Q: A single tryptophan lies among the strand residues of this binding site, on a DUF6314 domain-containing protein from a Solirubrobacterales bacterium.

The target sequence is: MTVDPVTYFPGKWTFERKIRDRLAMVDGKAHGTATFTIEGGGLRWLESARLEIGEADTRASRELWIRPDPSVSSGWRVHFDDGRPFHPLELGDGEPEVTHPCRDDLYEGSIAIDGENLFRTSWTVRGPRKDQSIETTYRRISESGSPGLYLTDSRKEI

The starting minibinder, 73 residues long, is: MSEKLLKKMKKFGFKNEKEAIIQYFYYAMDPLYIEGSFREIEKNLTPEDKKELEEFNDEFQEYLREKREKKKR

Predicted structure:
């Protein structure tokens, strides 16, 4: 069973992210919102977060795009905001499904769909100067993509 | 922190350790762009400055590790 990104993702999501850096022995966490908007035949993926690393904190954002790509088996590829390709969008079963080589580093990631209102991403980074894991849980915000109320949806309890 | 590490930190405009930690994590997450602005920093660096930034990140990584280990003792 495959998930259609332009049906599944649009709307607003809260997320929580945990970051562990095994070389510096420092943990980070982030929380914030992700918004997926249908634009130009694909999706604009905008995140806004509060990041806490050690005793530091800051606000941060990122922008990705999910665009049609017939060369990818899923038909979709994630791109950076400057247009460079990042990785194919694979909505598999939780094993690392995608890789991204960057100089001497290897990024391995997966995206796991868990029902209509929850998905998770997992990334590991390994290289001569990097050894990190990044785990994110996204939960759909109740008013996203709807007229503003979930009272007519018996699966959403108040 | 060593005088050499402090000098490098100030060269790149990090006012304190907290800003350096944020930059270090941005560097470590570069292809993901999870936290935003790493590319703006790199855009204006010469190849020599990029190498120096990498050296700073290595030294700062070790500083953070050593600091964590000292707290355990």
């Amino acid at each position: 069973m495959t998930v259609d990104p332009v049906t599944y993702f649009p709307g607003k999501w809260t997320f929580e992210r945990k970051i562990r850096d095994r070389l510096a022995m420092v943990d980070g966490k982030a929380h914030g919102t992700a918004t997926f908007t249908i634009e130009g035949g694909g999706l604009r993926w905008l995140e806004s977060a509060r990041l806490e690393i050690g005793e530091a904190d800051t606000r941060a954002s990122r922008e990705l795009w999910i665009r049609p790509d017939p060369s990818v088996s899923s038909g979709w590829r994630v791109h950076f905001d400057d247009g460079r390709p990042f990785h194919p969008l694979e909505l598999g079963d939780g094993e690392p499904e995608v890789t991204h080589p960057c100089r001497d580093d290897l990024y391995e990631g997966s995206i796991a769909i868990d029902g209509e209102n929850l998905f998770r991403t997992s990334w590991t980074v390994r290289g001569p100067r990097k050894d990190q894991s990044i785990e994110t849980t996204y939960r759909r915000i109740s008013e996203s993509g709807s007229p503003g109320l979930y009272l007519t949806d018996s699966r959403k309890e108040i | 922190m060593s005088e050499k590490l402090l000098k490098k930190m100030k060269k790149f405009g990090f006012k304190n350790e907290k800003e350096a930690i944020i930059q270090y994590f941005y560097y470590a997450m570069d292809p993901l762009y999870i936290e935003g602005s790493f590319r703006e920093i790199e855009k204006n660096l010469t190849p020599e400055d990029k190498k120096e930034l990498e050296e700073f990140n290595d030294e700062f990584q070790e500083y953070l590790r050593e600091k964590r280990e000292k707290k355990k003792r």

What kind of evidence is there?

A: All structures and binding effects are computed, and none of these binders has been made or assayed. Mutations are always in the binder, and the residues they contact belong to the target.

Q: What comes of phenylalanine in place of Leu32 and asparagine in place of Arg68?

A: Leu32 sits against the target's Phe86, Tyr107, Trp123 and Ile134, while Arg68 touches Met25. Predicted affinity is higher, making this mutant the current lead. Phe32 keeps those neighbours, plausibly filling the aromatic pocket better, and Asn68 hydrogen-bonds to the backbone of Ala24 and Met25. Either could be responsible.

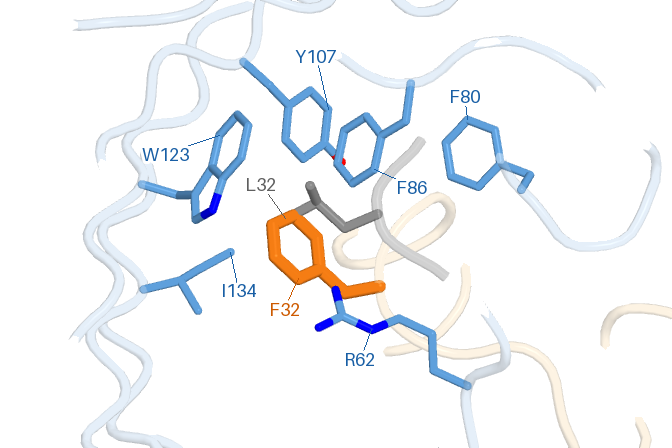
Phenylalanine in place of Leu32 near Tyr107 and Trp123, with the old side chain gray, the new orange and target residues blue. Here and below, any dashes link polar atoms that lie close in one sampled model; the discussion ignores those that don't recur across predictions.

Q: And histidine in place of Met29, proline in place of Tyr33 and isoleucine in place of Leu64?

A: Met29 touches Ile19 and Ile134, Tyr33 hydrogen-bonds to Arg17, and Leu64 meets Ala24. The mutant is expected to be a weaker binder. His29 gains a bond to Gln132, but Pro33 loses Arg17 and the binder's Phe32 leaves Tyr107, which may cost more.

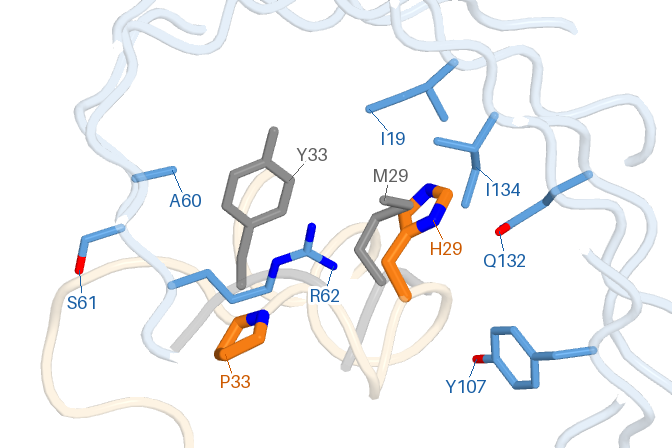
Proline in place of Tyr33 and histidine in place of Met29, with Ile19, Arg62 and Gln132.

Q: What about leucine in place of Phe32, asparagine in place of Glu54, leucine in place of Gln61 and proline in place of Glu69?

A: Phe32 occupies the pocket, Glu54 grazes Arg129, Gln61 bonds to that arginine's backbone, and Glu69 touches Met25. Predicted affinity is far lower, and no reliable pose emerges. Proline may disrupt the fourth helix, though nothing isolates it.

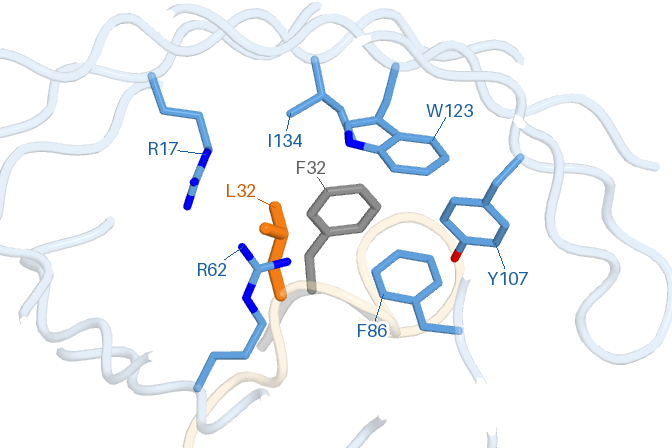
Leucine in place of Phe32, with Tyr107, Trp123 and Ile134.

Q: Serine in place of Glu35 and aspartate in place of Leu64?

A: Glu35, in a loop, hydrogen-bonds to Ser61, and Leu64 rests on Ala24. A much weaker binder is expected, with its placement uncertain. Putting a charge against a nonpolar patch is one plausible cause.

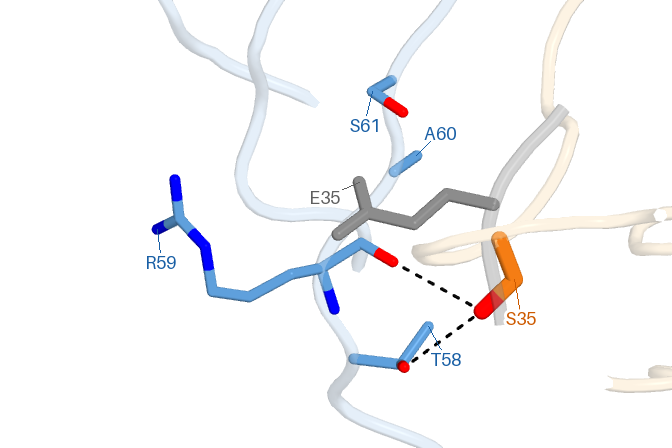
Serine in place of Glu35, with Ala60 and Ser61.

Q: Glycine in place of Asn68 and aspartate in place of Glu69?

A: Both original residues touch Met25, and Asn68 makes its backbone bonds. Predicted affinity drops. Neither replacement keeps a steady contact, suggesting that this end of the helix helps hold the target.

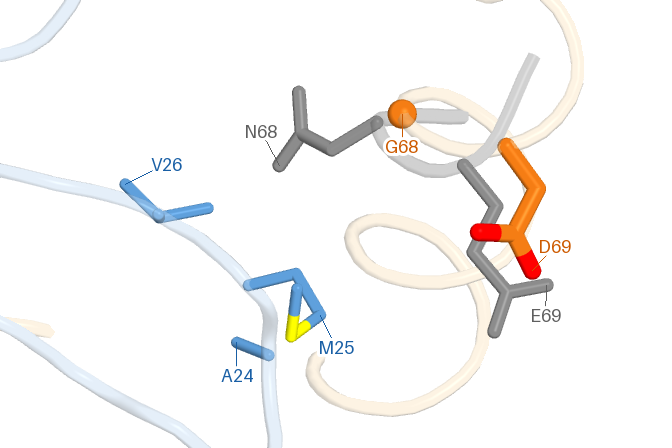
Glycine in place of Asn68 and aspartate in place of Glu69, with Ala24 and Met25.

Q: How about glutamine in place of Phe32 and arginine in place of Gln61?

A: Phe32 lies against Trp123 and its neighbours, while Gln61 touches Leu23, Ala24 and Arg129. This one is expected to bind more weakly. Gln32 reaches only Arg62 and Phe80, and Arg61 brings positive charge near Arg129. Lost packing and repulsion could both contribute.

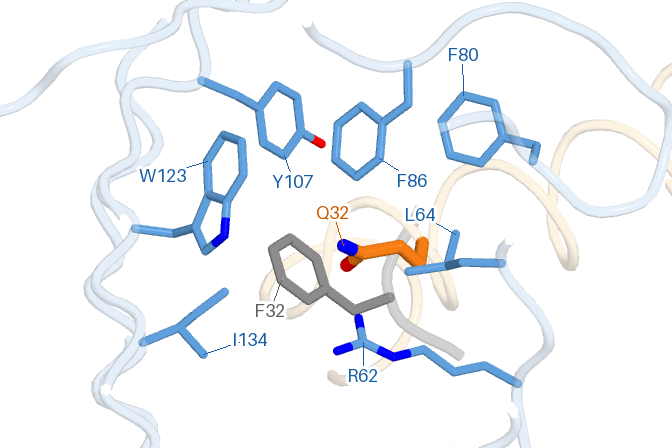
Glutamine in place of Phe32, with Arg62, Phe80 and Trp123.

Q: Alanine in place of Tyr33, methionine in place of Glu54 and valine in place of Gln61?

A: Tyr33 contacts Arg17 and Ala60, Glu54 brushes Arg129, and Gln61 bonds to its backbone. Predicted affinity is about the same, so the current lead stays. Ala33 loses its contacts and Val61 the bond, while Met54 settles against Arg129, perhaps compensating.

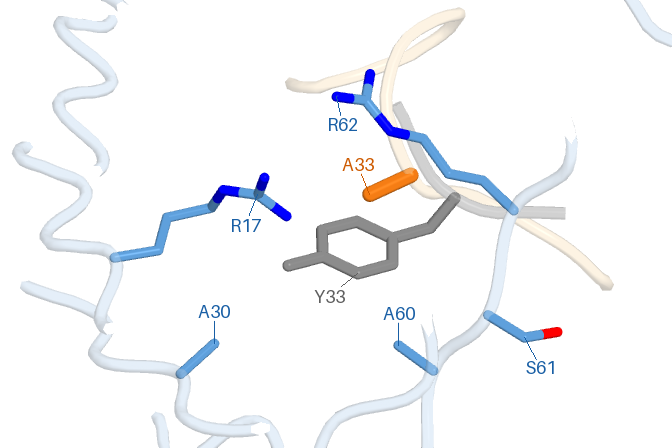
Alanine in place of Tyr33, with Arg17 and Ala60.

Q: Glutamate in place of Asp30, leucine in place of Phe32 and asparagine in place of Glu35?

A: Asp30 forms a salt bridge with Arg103, Phe32 fills the pocket, and Glu35 bonds to Ser61. Little changes in predicted affinity, and the mutant is not kept. The bridge and Ser61 bonds vanish and Leu32 retains only Ile134, so the contacts don't explain this result.

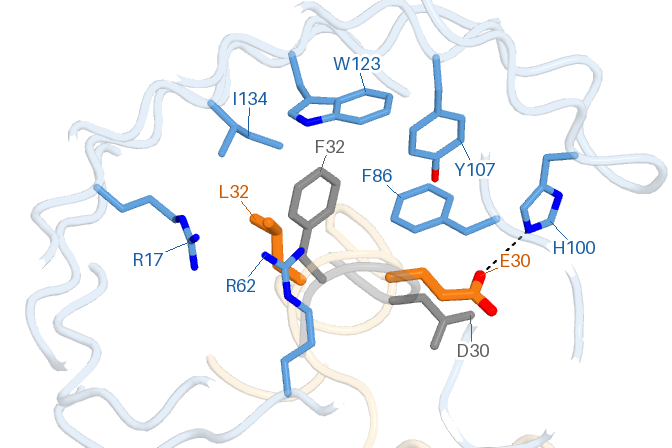
Leucine in place of Phe32 and glutamate in place of Asp30, with Tyr107 and Ile134.

Q: What happens with lysine in place of both Ile22 and Ile34, tyrosine in place of Gln61 and arginine in place of Asn68?

A: Ile22 lies on Ala56 and Thr58, Ile34 skims Ser61 and Asp81, Gln61 bonds to Arg129, and Asn68 holds Ala24 and Met25. Predicted affinity falls steeply, leaving no dependable pose. Added positive charge may suit this arginine-rich site poorly.

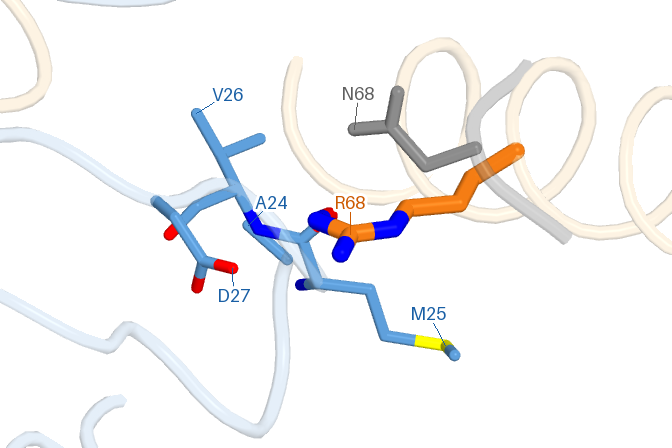
Arginine in place of Asn68, with Ala24 and Met25.

Q: Methionine in place of Ile21 and tyrosine in place of Ala28?

A: Ile21 touches Ile53 and Ala56, and Ala28's backbone bonds to Lys130. The mutant is expected to bind about as strongly, so the current lead stands. Met21 keeps both partners. Tyr28 lies along Arg129 and Lys130, but lost backbone bonds to Lys130 may offset that.

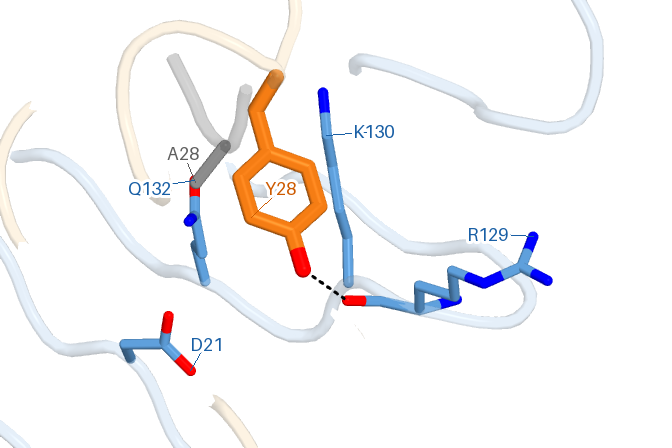
Tyrosine in place of Ala28, with Arg129 and Lys130.

Q: Valine in place of Tyr24, tyrosine in place of Phe32 and asparagine in place of Glu35?

A: Tyr24 hydrogen-bonds to Asp21, Phe32 sits in the pocket, and Glu35 bonds to Ser61. Predicted affinity is lower. Val24 makes no lasting contact, Asn35 hardly any, and Tyr32 loses Phe86 and Tyr107. Its hydroxyl may fit the pocket badly.

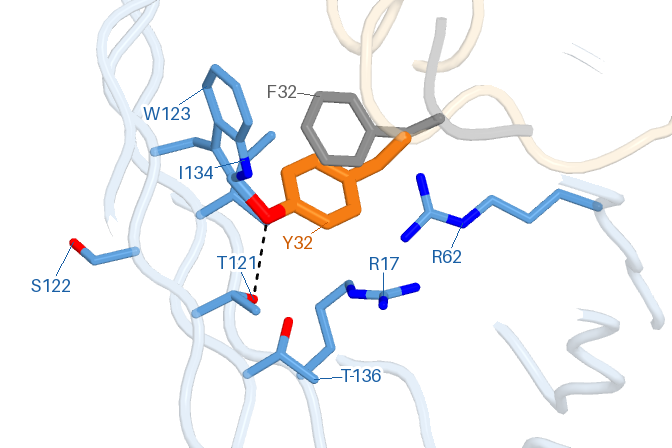
Tyrosine in place of Phe32, with Arg17, Trp123 and Ile134.

Q: Leucine in place of Ile21, methionine in place of Ala28 and glutamine in place of Ile34?

A: Ile21 meets Ile53 and Ala56, Ala28 offers a backbone bond to Lys130, and Ile34 only grazes the target. A stronger binder is expected, and it becomes the current lead. Met28 packs along Arg129 and Lys130 while keeping that bond, Gln34 reaches Phe80, and Leu21 retains Ile53. The added packing probably helps.

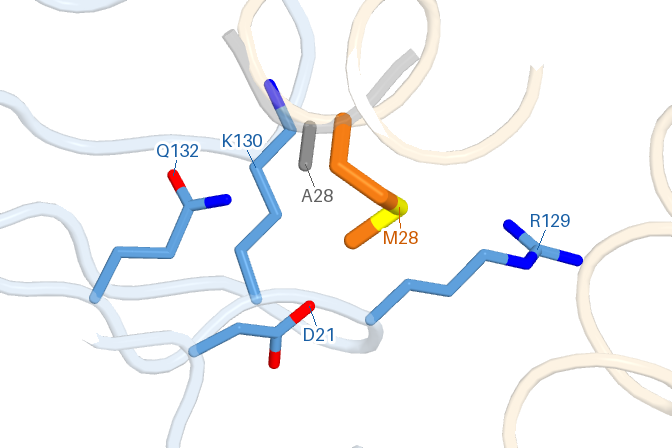
Methionine in place of Ala28, with Arg129 and Lys130.

Q: Phenylalanine in place of Tyr24, proline in place of Asp30, asparagine in place of Asp58 and isoleucine in place of Leu64?

A: Tyr24 bonds to Asp21, Asp30's backbone to Tyr107 and Lys130, Asp58 pairs with Arg129, and Leu64 covers Ala24 and Val26. Predicted affinity goes down. Phe24 and Pro30 lose those bonds, Asn58 trades the salt bridge for a hydrogen bond, and Ile64 barely reaches Ala24. These losses may add up.

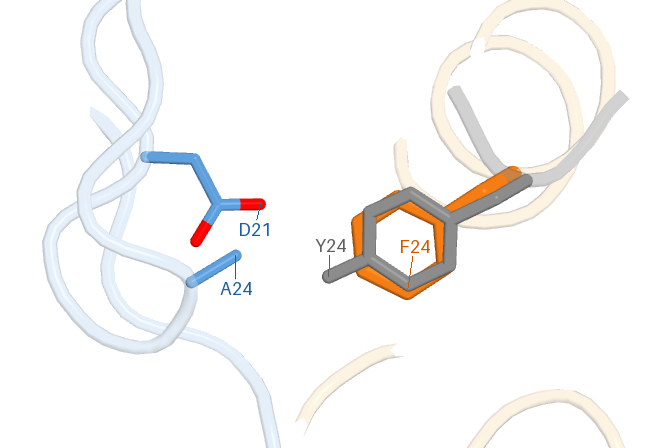
Phenylalanine in place of Tyr24, with Asp21 and Ala24.

Q: Isoleucine in place of Phe25, phenylalanine in place of Tyr33 and alanine in place of Ser37?

A: Phe25 spans Ile19, Leu51 and Ile53, Tyr33 bonds to Arg17, and Ser37 has no steady partner. This mutant is expected to be a weaker binder. Ile25 keeps only Ile53, while Phe33 gives up the bond and takes over Ile19 and Leu51. Ala37 stays clear, and the contacts leave the cause uncertain.

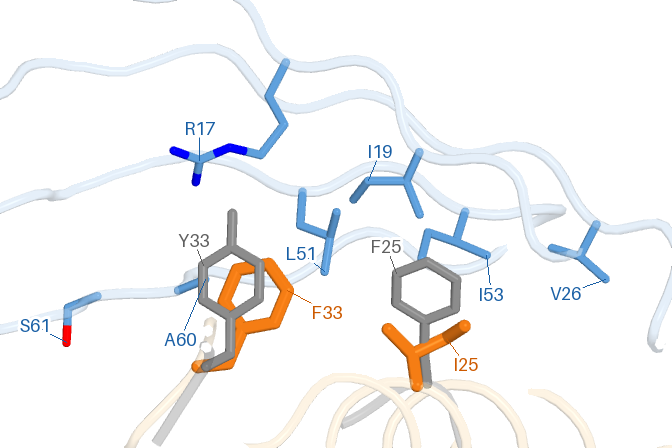
Phenylalanine in place of Tyr33 and isoleucine in place of Phe25, with Ile19, Leu51 and Ile53.

Q: Glutamine in place of Leu21, glutamate in place of Asp30, lysine in place of Tyr33 and methionine in place of Leu64?

A: Leu21 touches Ile53, Asp30 bonds to Tyr107 and Lys130, Tyr33 contacts Arg17, Ala60 and Arg62, and Leu64 meets Ala24 and Val26. The predicted affinity is lower. Glu30 pairs with Arg103, but Gln21 and Lys33 scarcely touch the target and Met64 loses Val26. Reduced nonpolar packing is a likely cause.

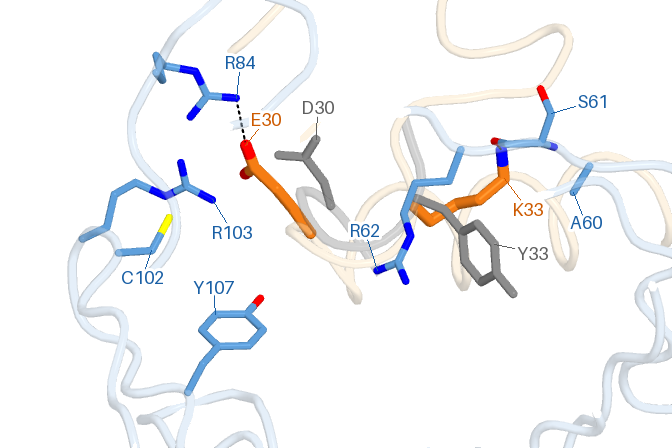
Lysine in place of Tyr33 and glutamate in place of Asp30, with Arg62 and Arg103.

Q: Isoleucine in place of Phe25, phenylalanine in place of both Tyr26 and Tyr33, and asparagine in place of Glu35?

A: Phe25 covers Ile19, Leu51 and Ile53, while Tyr26, Tyr33 and Glu35 hydrogen-bond to Arg59, Arg17 and Ser61 respectively. Predicted affinity rises, and this mutant becomes the current lead. Ile25 keeps Ile53, Phe26 lies on Thr58 and Ala60, and Phe33 spreads across Arg17, Ile19, Ala30, Leu51 and Ala60. Asn35 only brushes Arg59. Ile25 and Phe33 also appear in a mutant predicted to be weaker, so any benefit seems to depend on the accompanying mutations.

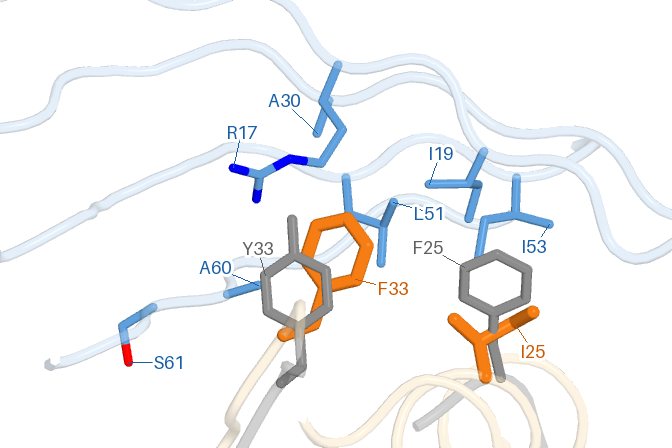
Phenylalanine in place of Tyr33 and isoleucine in place of Phe25, with Ile19, Ala30 and Leu51.

Q: Which design is best overall?

A: That last mutant, which is expected to be a far stronger binder than the start and has a confidently modelled interface.

Its sequence is: MSEKLLKKMKKFGFKNEKEALIQYIFYMMDPFFQNGSFREIEKNLTPEDKKELEEFNDEFQEYLREKNEKKKR

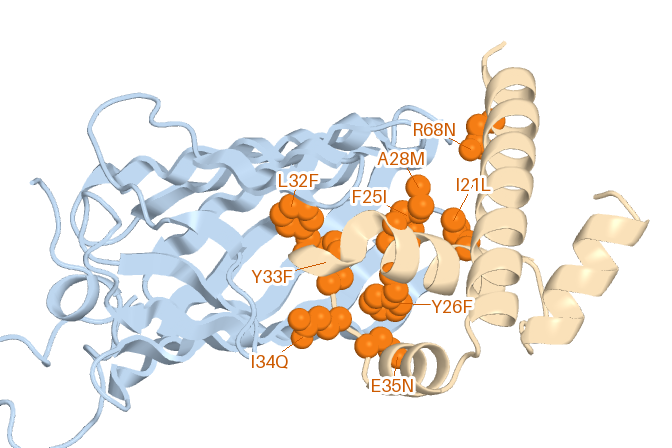
The final complex, with the target pale blue, the binder pale orange and side chains that differ from the start as orange spheres.

Q: What does this target want from a binder?

A: The predictions favor a nonpolar core: phenylalanine at binder position 32 against the target's Tyr107, Trp123 and Ile134, although leucine can be tolerated, and methionine at 28 along Arg129 and Lys130. Hydrophobic residues at 21, 22 and 25, with phenylalanines at 26 and 33 together, cover the strands around Ile19, Ile53 and Ala60.

At the rim, they favor the binder's Tyr24 bonding to Asp21, Asp58 pairing with Arg129, Leu64 resting on Ala24, and Asn68 bonding to the backbone of Ala24 and Met25.

They disfavor glutamine or tyrosine at 32, charge at 22 or 64, prolines introduced into the contacting helices, and extra positive charge near the target's arginines. Every mutant combines several mutations, so each of these preferences is an inference.